# A minibinder against a Leuconostoc ASCH domain

The binder covers a surface of the ASCH domain-containing protein from Leuconostoc made of a loop running from T15 to S20, the loop residue V63, and strands carrying V81, T83, K142 and L144. In the starting design, binder helix 2 lies along the first loop, helix 3 meets V63 and the strands, and the N-terminal loop reaches toward the target's S23 and E24. Every structure and binding outcome here comes from computer prediction, not from measurement.

Target sequence: MNYEQVWTPLLKEFTIFSNSPRSEWQFGAAPSQLVDLVITGQKTATSSYFPAYAFDKESVPSVGQLNLILDDKLVPKVLTVNTKVTLQSYDQIGDDIAFLEGEGTRDLIYWRQVHEPFFAEVAKEIGQSFIPQDLIVTEYFKVLKIL

Starting binder, the first working design: NDDDSGDGGNDKDRVNRPPEAQLAEFLRLKKMVEDVEAAGFKDLPAMEETLKQILKFERDYANLSPALKARAATLRKLMVKKVFEREDEIAAEN

Backbone model:
């Protein structure tokens, strides 16, 4: 899908980031529900399975990257910019990240109940078995514009 | 993430530069960062221009050395942080 008609006016409005890397994507699970949490300000971070970037031949997200986050119908809903990006093992992710991800009760127990099976499935799709020492990329972001 | 077509930039817009030109431009940007730091990170327009130019440098210089890439990324991370902190300060004052 080509999002240039959406990007062109956004880059003109946010000229500071017009030369940033940019990406269009939806959350891997419940994309409309999770993007709504971003729009309300409840979700300000997201975590991804690090080995998938090499498998998909994609660059790891960077600070200053623009994200056009899509709903379940691939419709752009919000523009964000990454303010921090961390790489750490799954078993080192704590309550601070679980809270920022904004899902459910926003604690580590809930976060692991959701993310362990999710990362296990992502690992399986790329021919791997998920282990707690596997590296996770966490993107922290701010909303620039609700679309 | 599914960034399959968003990077369709034109490769001829990126320019190979000799190492001394890479370093000269990096040092100019470093000086801009030092100047906004000396102003206490309070001058938001200057900070925004600094960040914009760092991002442009990283995009335009096709063959940055690994050392300069890492140093430019450090400046970018700092300036993203400081720009949004300053915006938050201004919003809180208003």

All mutations are in the binder.

## Helix 2 and its surroundings

Q: What do G6→W, E48→W and D88→Q do?

A: Computed binding goes down sharply, and the binder has no dependable placement. In the working design, E48 rests against the target's I16, D88 forms a salt bridge with its K142, and G6 has no lasting contact. Added bulk or the missing charge could be responsible.

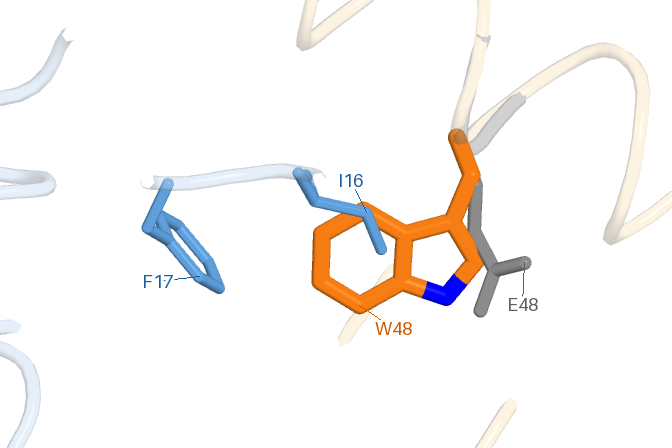
E48→W is overlaid on the earlier pose near I16 and F17, with the old side chain gray, the new one orange and target residues blue. These views use one predicted model apiece and draw its polar contacts as dashes; the text goes by what most predictions agree on, which may be fewer bonds.

Q: How do D3→S, L55→H and K56→L fare?

A: This variant scores far below the working design, and its position is uncertain. D3 originally meets the target's S23, L55 its F17 and S20, and K56 its N19. Polar histidine may suit F17 less well than leucine does.

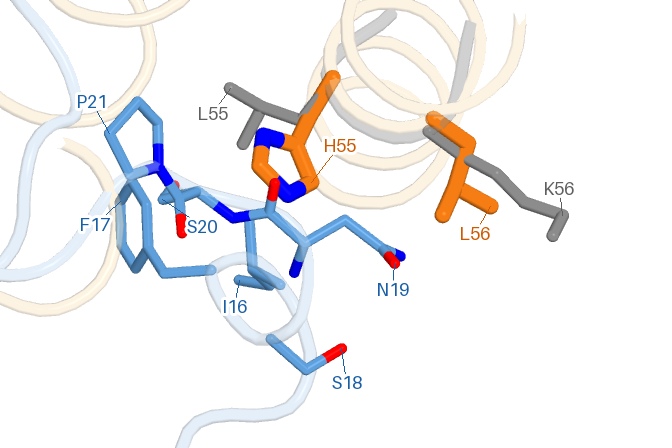
L55→H and K56→L are overlaid on the earlier pose beside target residues I16 to P21.

Q: What about D3→L, G6→R and L55→M?

A: The set is expected to hurt. The binder shifts, with M55 keeping the target's F17 and S20 and adding G64. L3 leaves the target's S23 and only grazes Y53, while R6 brushes its P21 and S59. These contacts do not explain the decline.

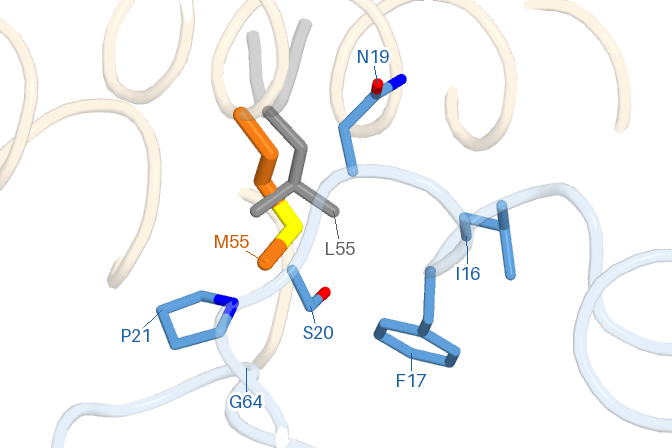
L55→M is shown with the target's I16, F17, N19, S20, P21 and G64.

Q: Do D2→H, G6→Q and K52→S make a difference?

A: Computed binding stays about level, so they are not kept. In a shifted pose, position 2 loses its faint touch on the target's E24, and position 6 still has no regular partner. The shorter S52 gives up the target's T15 but retains I16, suggesting that T15 is dispensable.

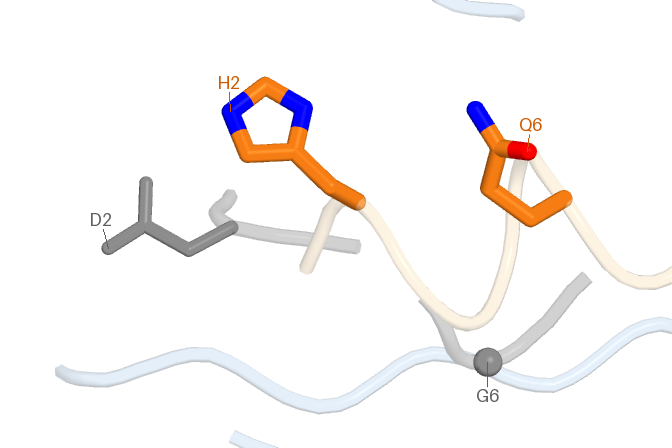
D2→H and G6→Q are shown with the old binder overlaid on the new pose, with no target residue near enough to draw.

Q: What follows from D3→S, L51→M and K56→E?

A: They are expected to hurt badly, and no reliable pose emerges. L51 normally sits against the target's I16 and F17. Methionine keeps that position hydrophobic, but the trial also removes the charge at 3 and reverses it beside the target's N19, so the cause is unclear.

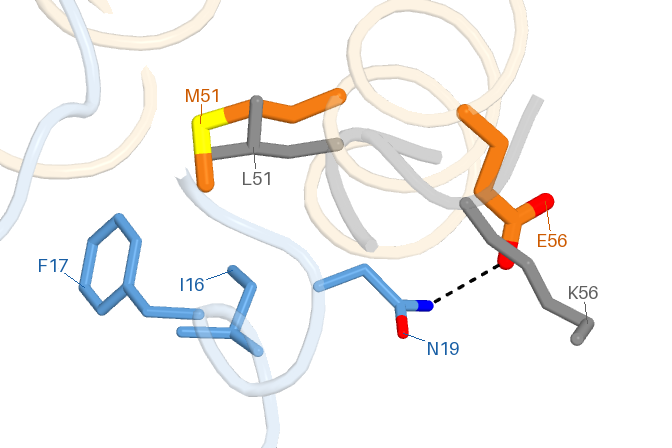
L51→M and K56→E are shown with the target's I16, F17 and N19.

Q: And D3→E, K52→V and K56→E?

A: Computed binding drops a long way. E3 loses the target's S23, V52 keeps I16 but not T15, and E56 only skims N19. Since the earlier serine at 52 also gives up T15 without a net cost, the weakened N19 contact or the change at 3 may matter more.

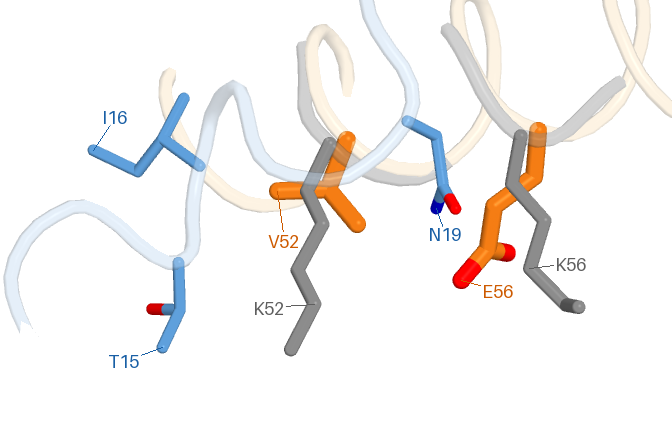
K52→V and K56→E are shown with the target's T15, I16 and N19.

Q: Where do K52→D, L55→E and R76→K lead?

A: The result scores well below the working design, with no trustworthy pose. Acids replace residues that lie against the target's I16 and F17, and burying charge is generally costly. Lysine may also fail to reproduce the hydrogen bond from R76 to the backbone of the target's V63.

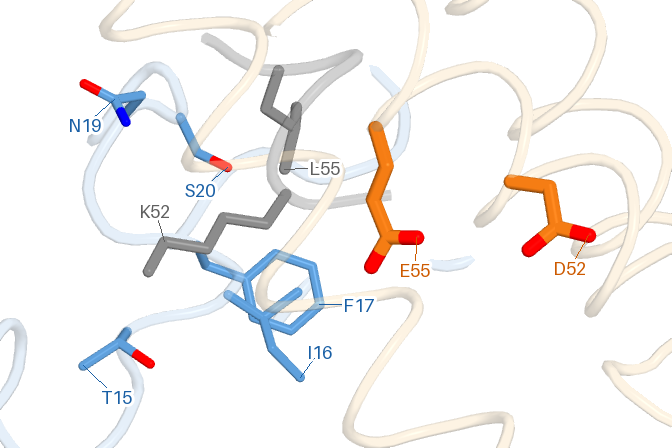
K52→D and L55→E are overlaid on the earlier pose near the target's T15, I16, F17, N19 and S20.

## The patch around the target's F17

Q: What is the effect of D2→M, D3→E and F84→H?

A: Computed binding goes down steeply, leaving the placement in doubt. Positions 2 and 3 start near the target's E24, while F84 on helix 3 nestles among its F17, V81, T83, K142 and L144. A smaller, more polar ring plausibly fits this largely hydrophobic patch poorly.

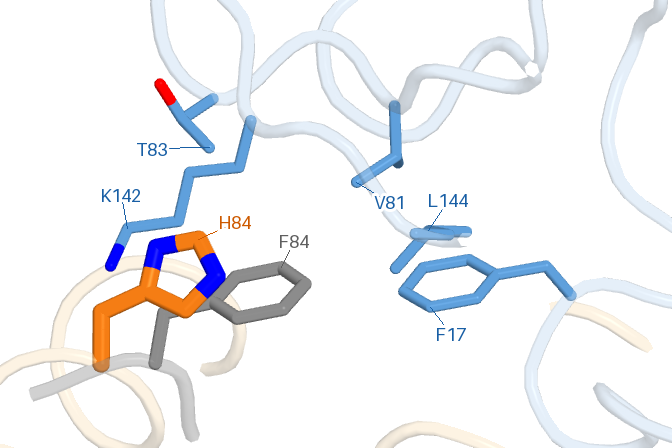
F84→H is overlaid on the earlier pose among the target's F17, V81, T83, K142 and L144.

Q: How does the binder respond to D2→G, E48→I and L55→R?

A: The combination is expected to hurt greatly, and the prediction settles on no firm pose. Isoleucine at 48 looks compatible with the target's I16, and D2 has little contact to lose. The likelier problem is a charged arginine where leucine meets the target's F17.

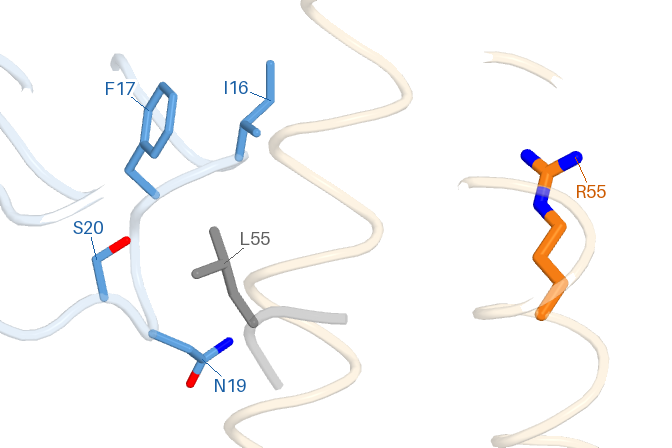
L55→R is overlaid on the earlier pose beside the target's I16, F17, N19 and S20.

Q: What happens with N1→Y, D7→F and F84→Y?

A: This trial scores far below the working design. The binder moves, and two previously unengaged positions find partners: Y1 meets the target's F50 and L87, and F7 its P21 and S62. Y84 keeps most of its neighbours but loses the target's L144. New contacts evidently do not guarantee a better prediction.

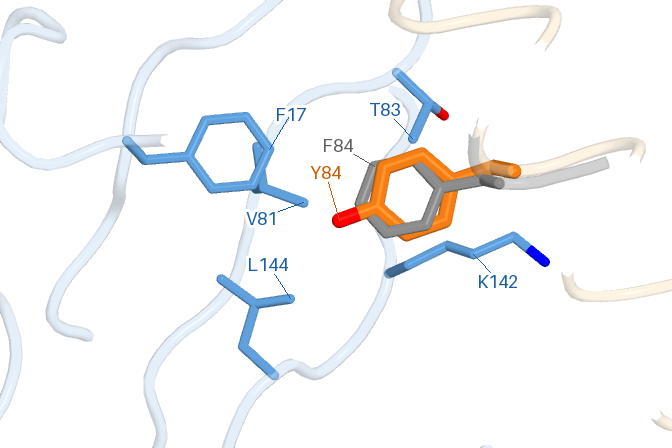
F84→Y is shown with the target's F17, V81, T83, K142 and L144.

Q: What if F84→Y comes with N1→M and D3→E?

A: Computed binding again falls heavily. Neither M1 nor E3 holds on to the target, so the S23 contact is gone, and Y84 once more misses the target's L144. The repeat suggests that the hydroxyl disturbs this patch, although neither trial tests it alone.

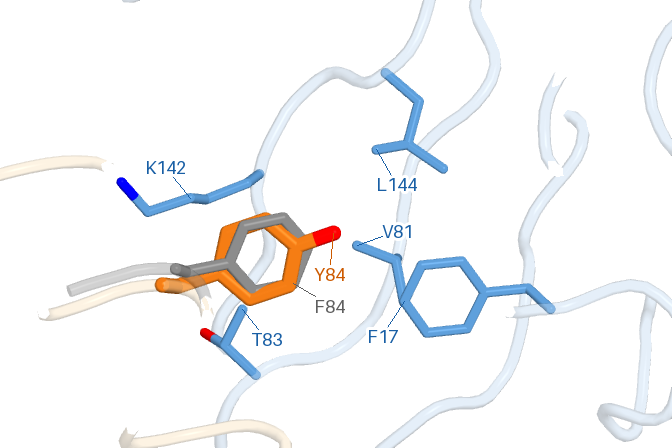
F84→Y appears among the target's F17, V81, T83, K142 and L144.

## Helix 3 and the N-terminal loop

Q: How do D2→N, L55→D and R76→N compare?

A: They score much lower than the working design and yield no credible pose. D2 has only a glancing contact with the target's E24. More may be lost by putting an acid next to the target's F17, or by shortening the side chain that reaches V63.

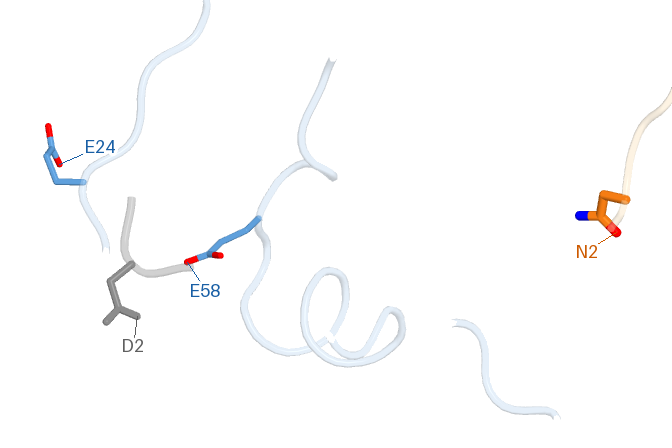
D2→N is overlaid on the earlier pose near the target's E24 and E58.

Q: What comes of N1→D, K56→A and R76→F?

A: Computed binding goes down by a wide margin, and the pose is unreliable. N1 has no stable partner to lose, but alanine removes most of the side chain facing the target's N19. Phenylalanine cannot make the side-chain hydrogen bond to the target's V63, and its ring may fit awkwardly there.

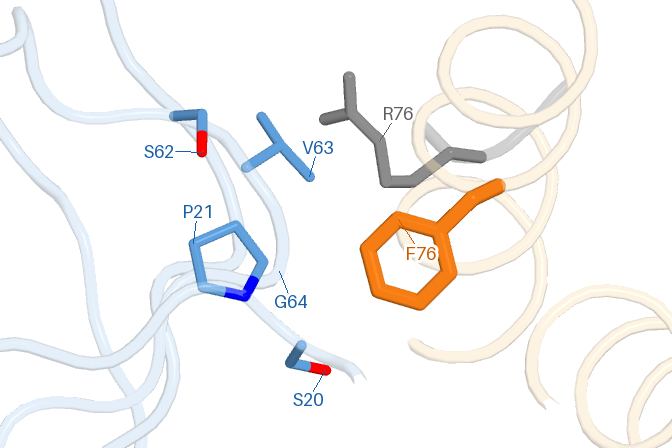
R76→F is shown with the target's S20, P21, S62, V63 and G64.

Q: What do R59→H, K77→E and V80→I bring?

A: Computed binding goes up, and this becomes the working design. The pose shifts, with H59 still against the target's N19 and E77 still against V63. Where V80 meets only V63, the larger I80 also reaches the target's F17, G64 and T83. Fuller hydrophobic packing is a plausible reason, though the mutations are not tested separately.

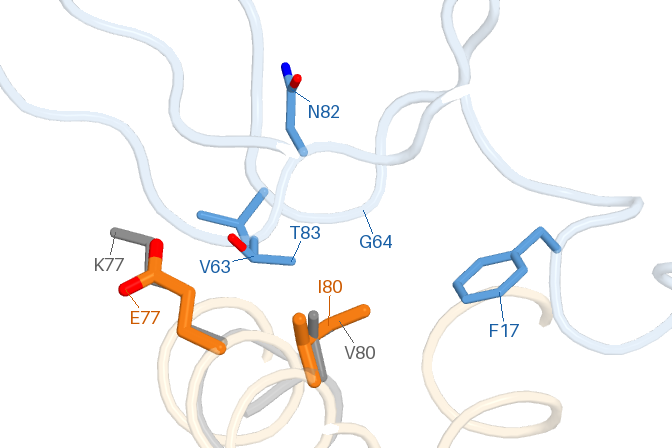
V80→I and K77→E are shown with the target's F17, V63, G64, N82 and T83.

Q: From there, what do D2→A, D3→N and R76→I do?

A: They are expected to help, and all are carried forward. D2 and D3 have no consistent contacts in the working design, but after another shift A2 lies against the target's W25 and N3 lightly touches W25 and Q26. Binder N1 gains a backbone hydrogen bond with the target's S47. Shedding two negative charges may let the loop settle near acidic target residues.

I76 trades the hydrogen bond for nonpolar contact with the target's V63, which E77 and I80 both leave. E77 now meets the target's K84, and the salt bridge from D88 to the target's K142 disappears.

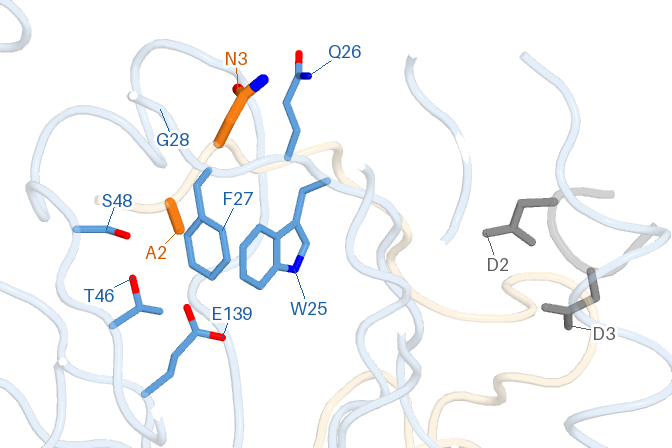
D2→A and D3→N are shown with the old binder overlaid on the new pose, near the target's W25, Q26, F27, G28, T46, S48 and E139.

## The resulting interface

The best design carries D2→A, D3→N, R59→H, R76→I, K77→E and V80→I. Its computed binding is far above that of the start, and its interface is predicted with confidence.

Final sequence: NANDSGDGGNDKDRVNRPPEAQLAEFLRLKKMVEDVEAAGFKDLPAMEETLKQILKFEHDYANLSPALKARAATLIELMIKKVFEREDEIAAEN

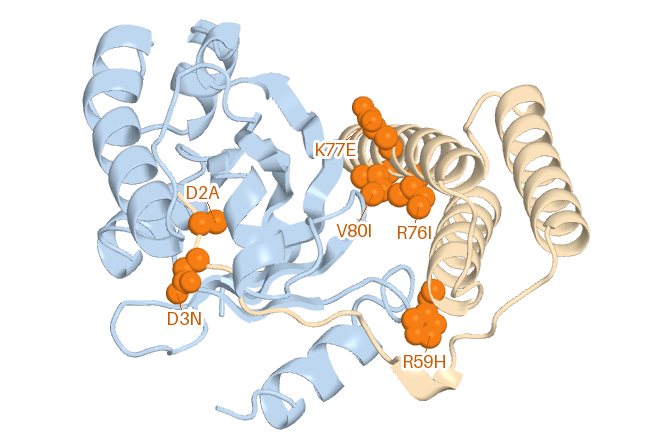
The final complex shows the target in pale blue and the binder in pale orange, with side chains that differ from the start as orange spheres.

Q: What does this target want from a binder?

A: The predictions favor hydrophobic side chains around the target's F17, supplied by binder L51, L55, I80 and F84. L51 also covers the target's I16, alongside E48 and K52, while F84 reaches V81, K142 and L144. Binder K56 and H59 offer polar side chains to the target's N19, I76 covers V63, and E77 sits by K84. Neither the D88 salt bridge nor the R76 hydrogen bond appears essential.

In the N-terminal loop, the predictions favor neutral residues at 2 and 3, beside the target's W25. Binder N1 hydrogen-bonds to the target's G28, S47 and E103, and S5 to the backbone of E24, although binder D4 remains near the like-charged target residue E58.

The changes to avoid are polar or charged residues at 55, histidine or tyrosine at 84, and leucine, glutamate or alanine at 56. Each accompanies a large predicted loss, but always with other mutations, so its own share remains an inference.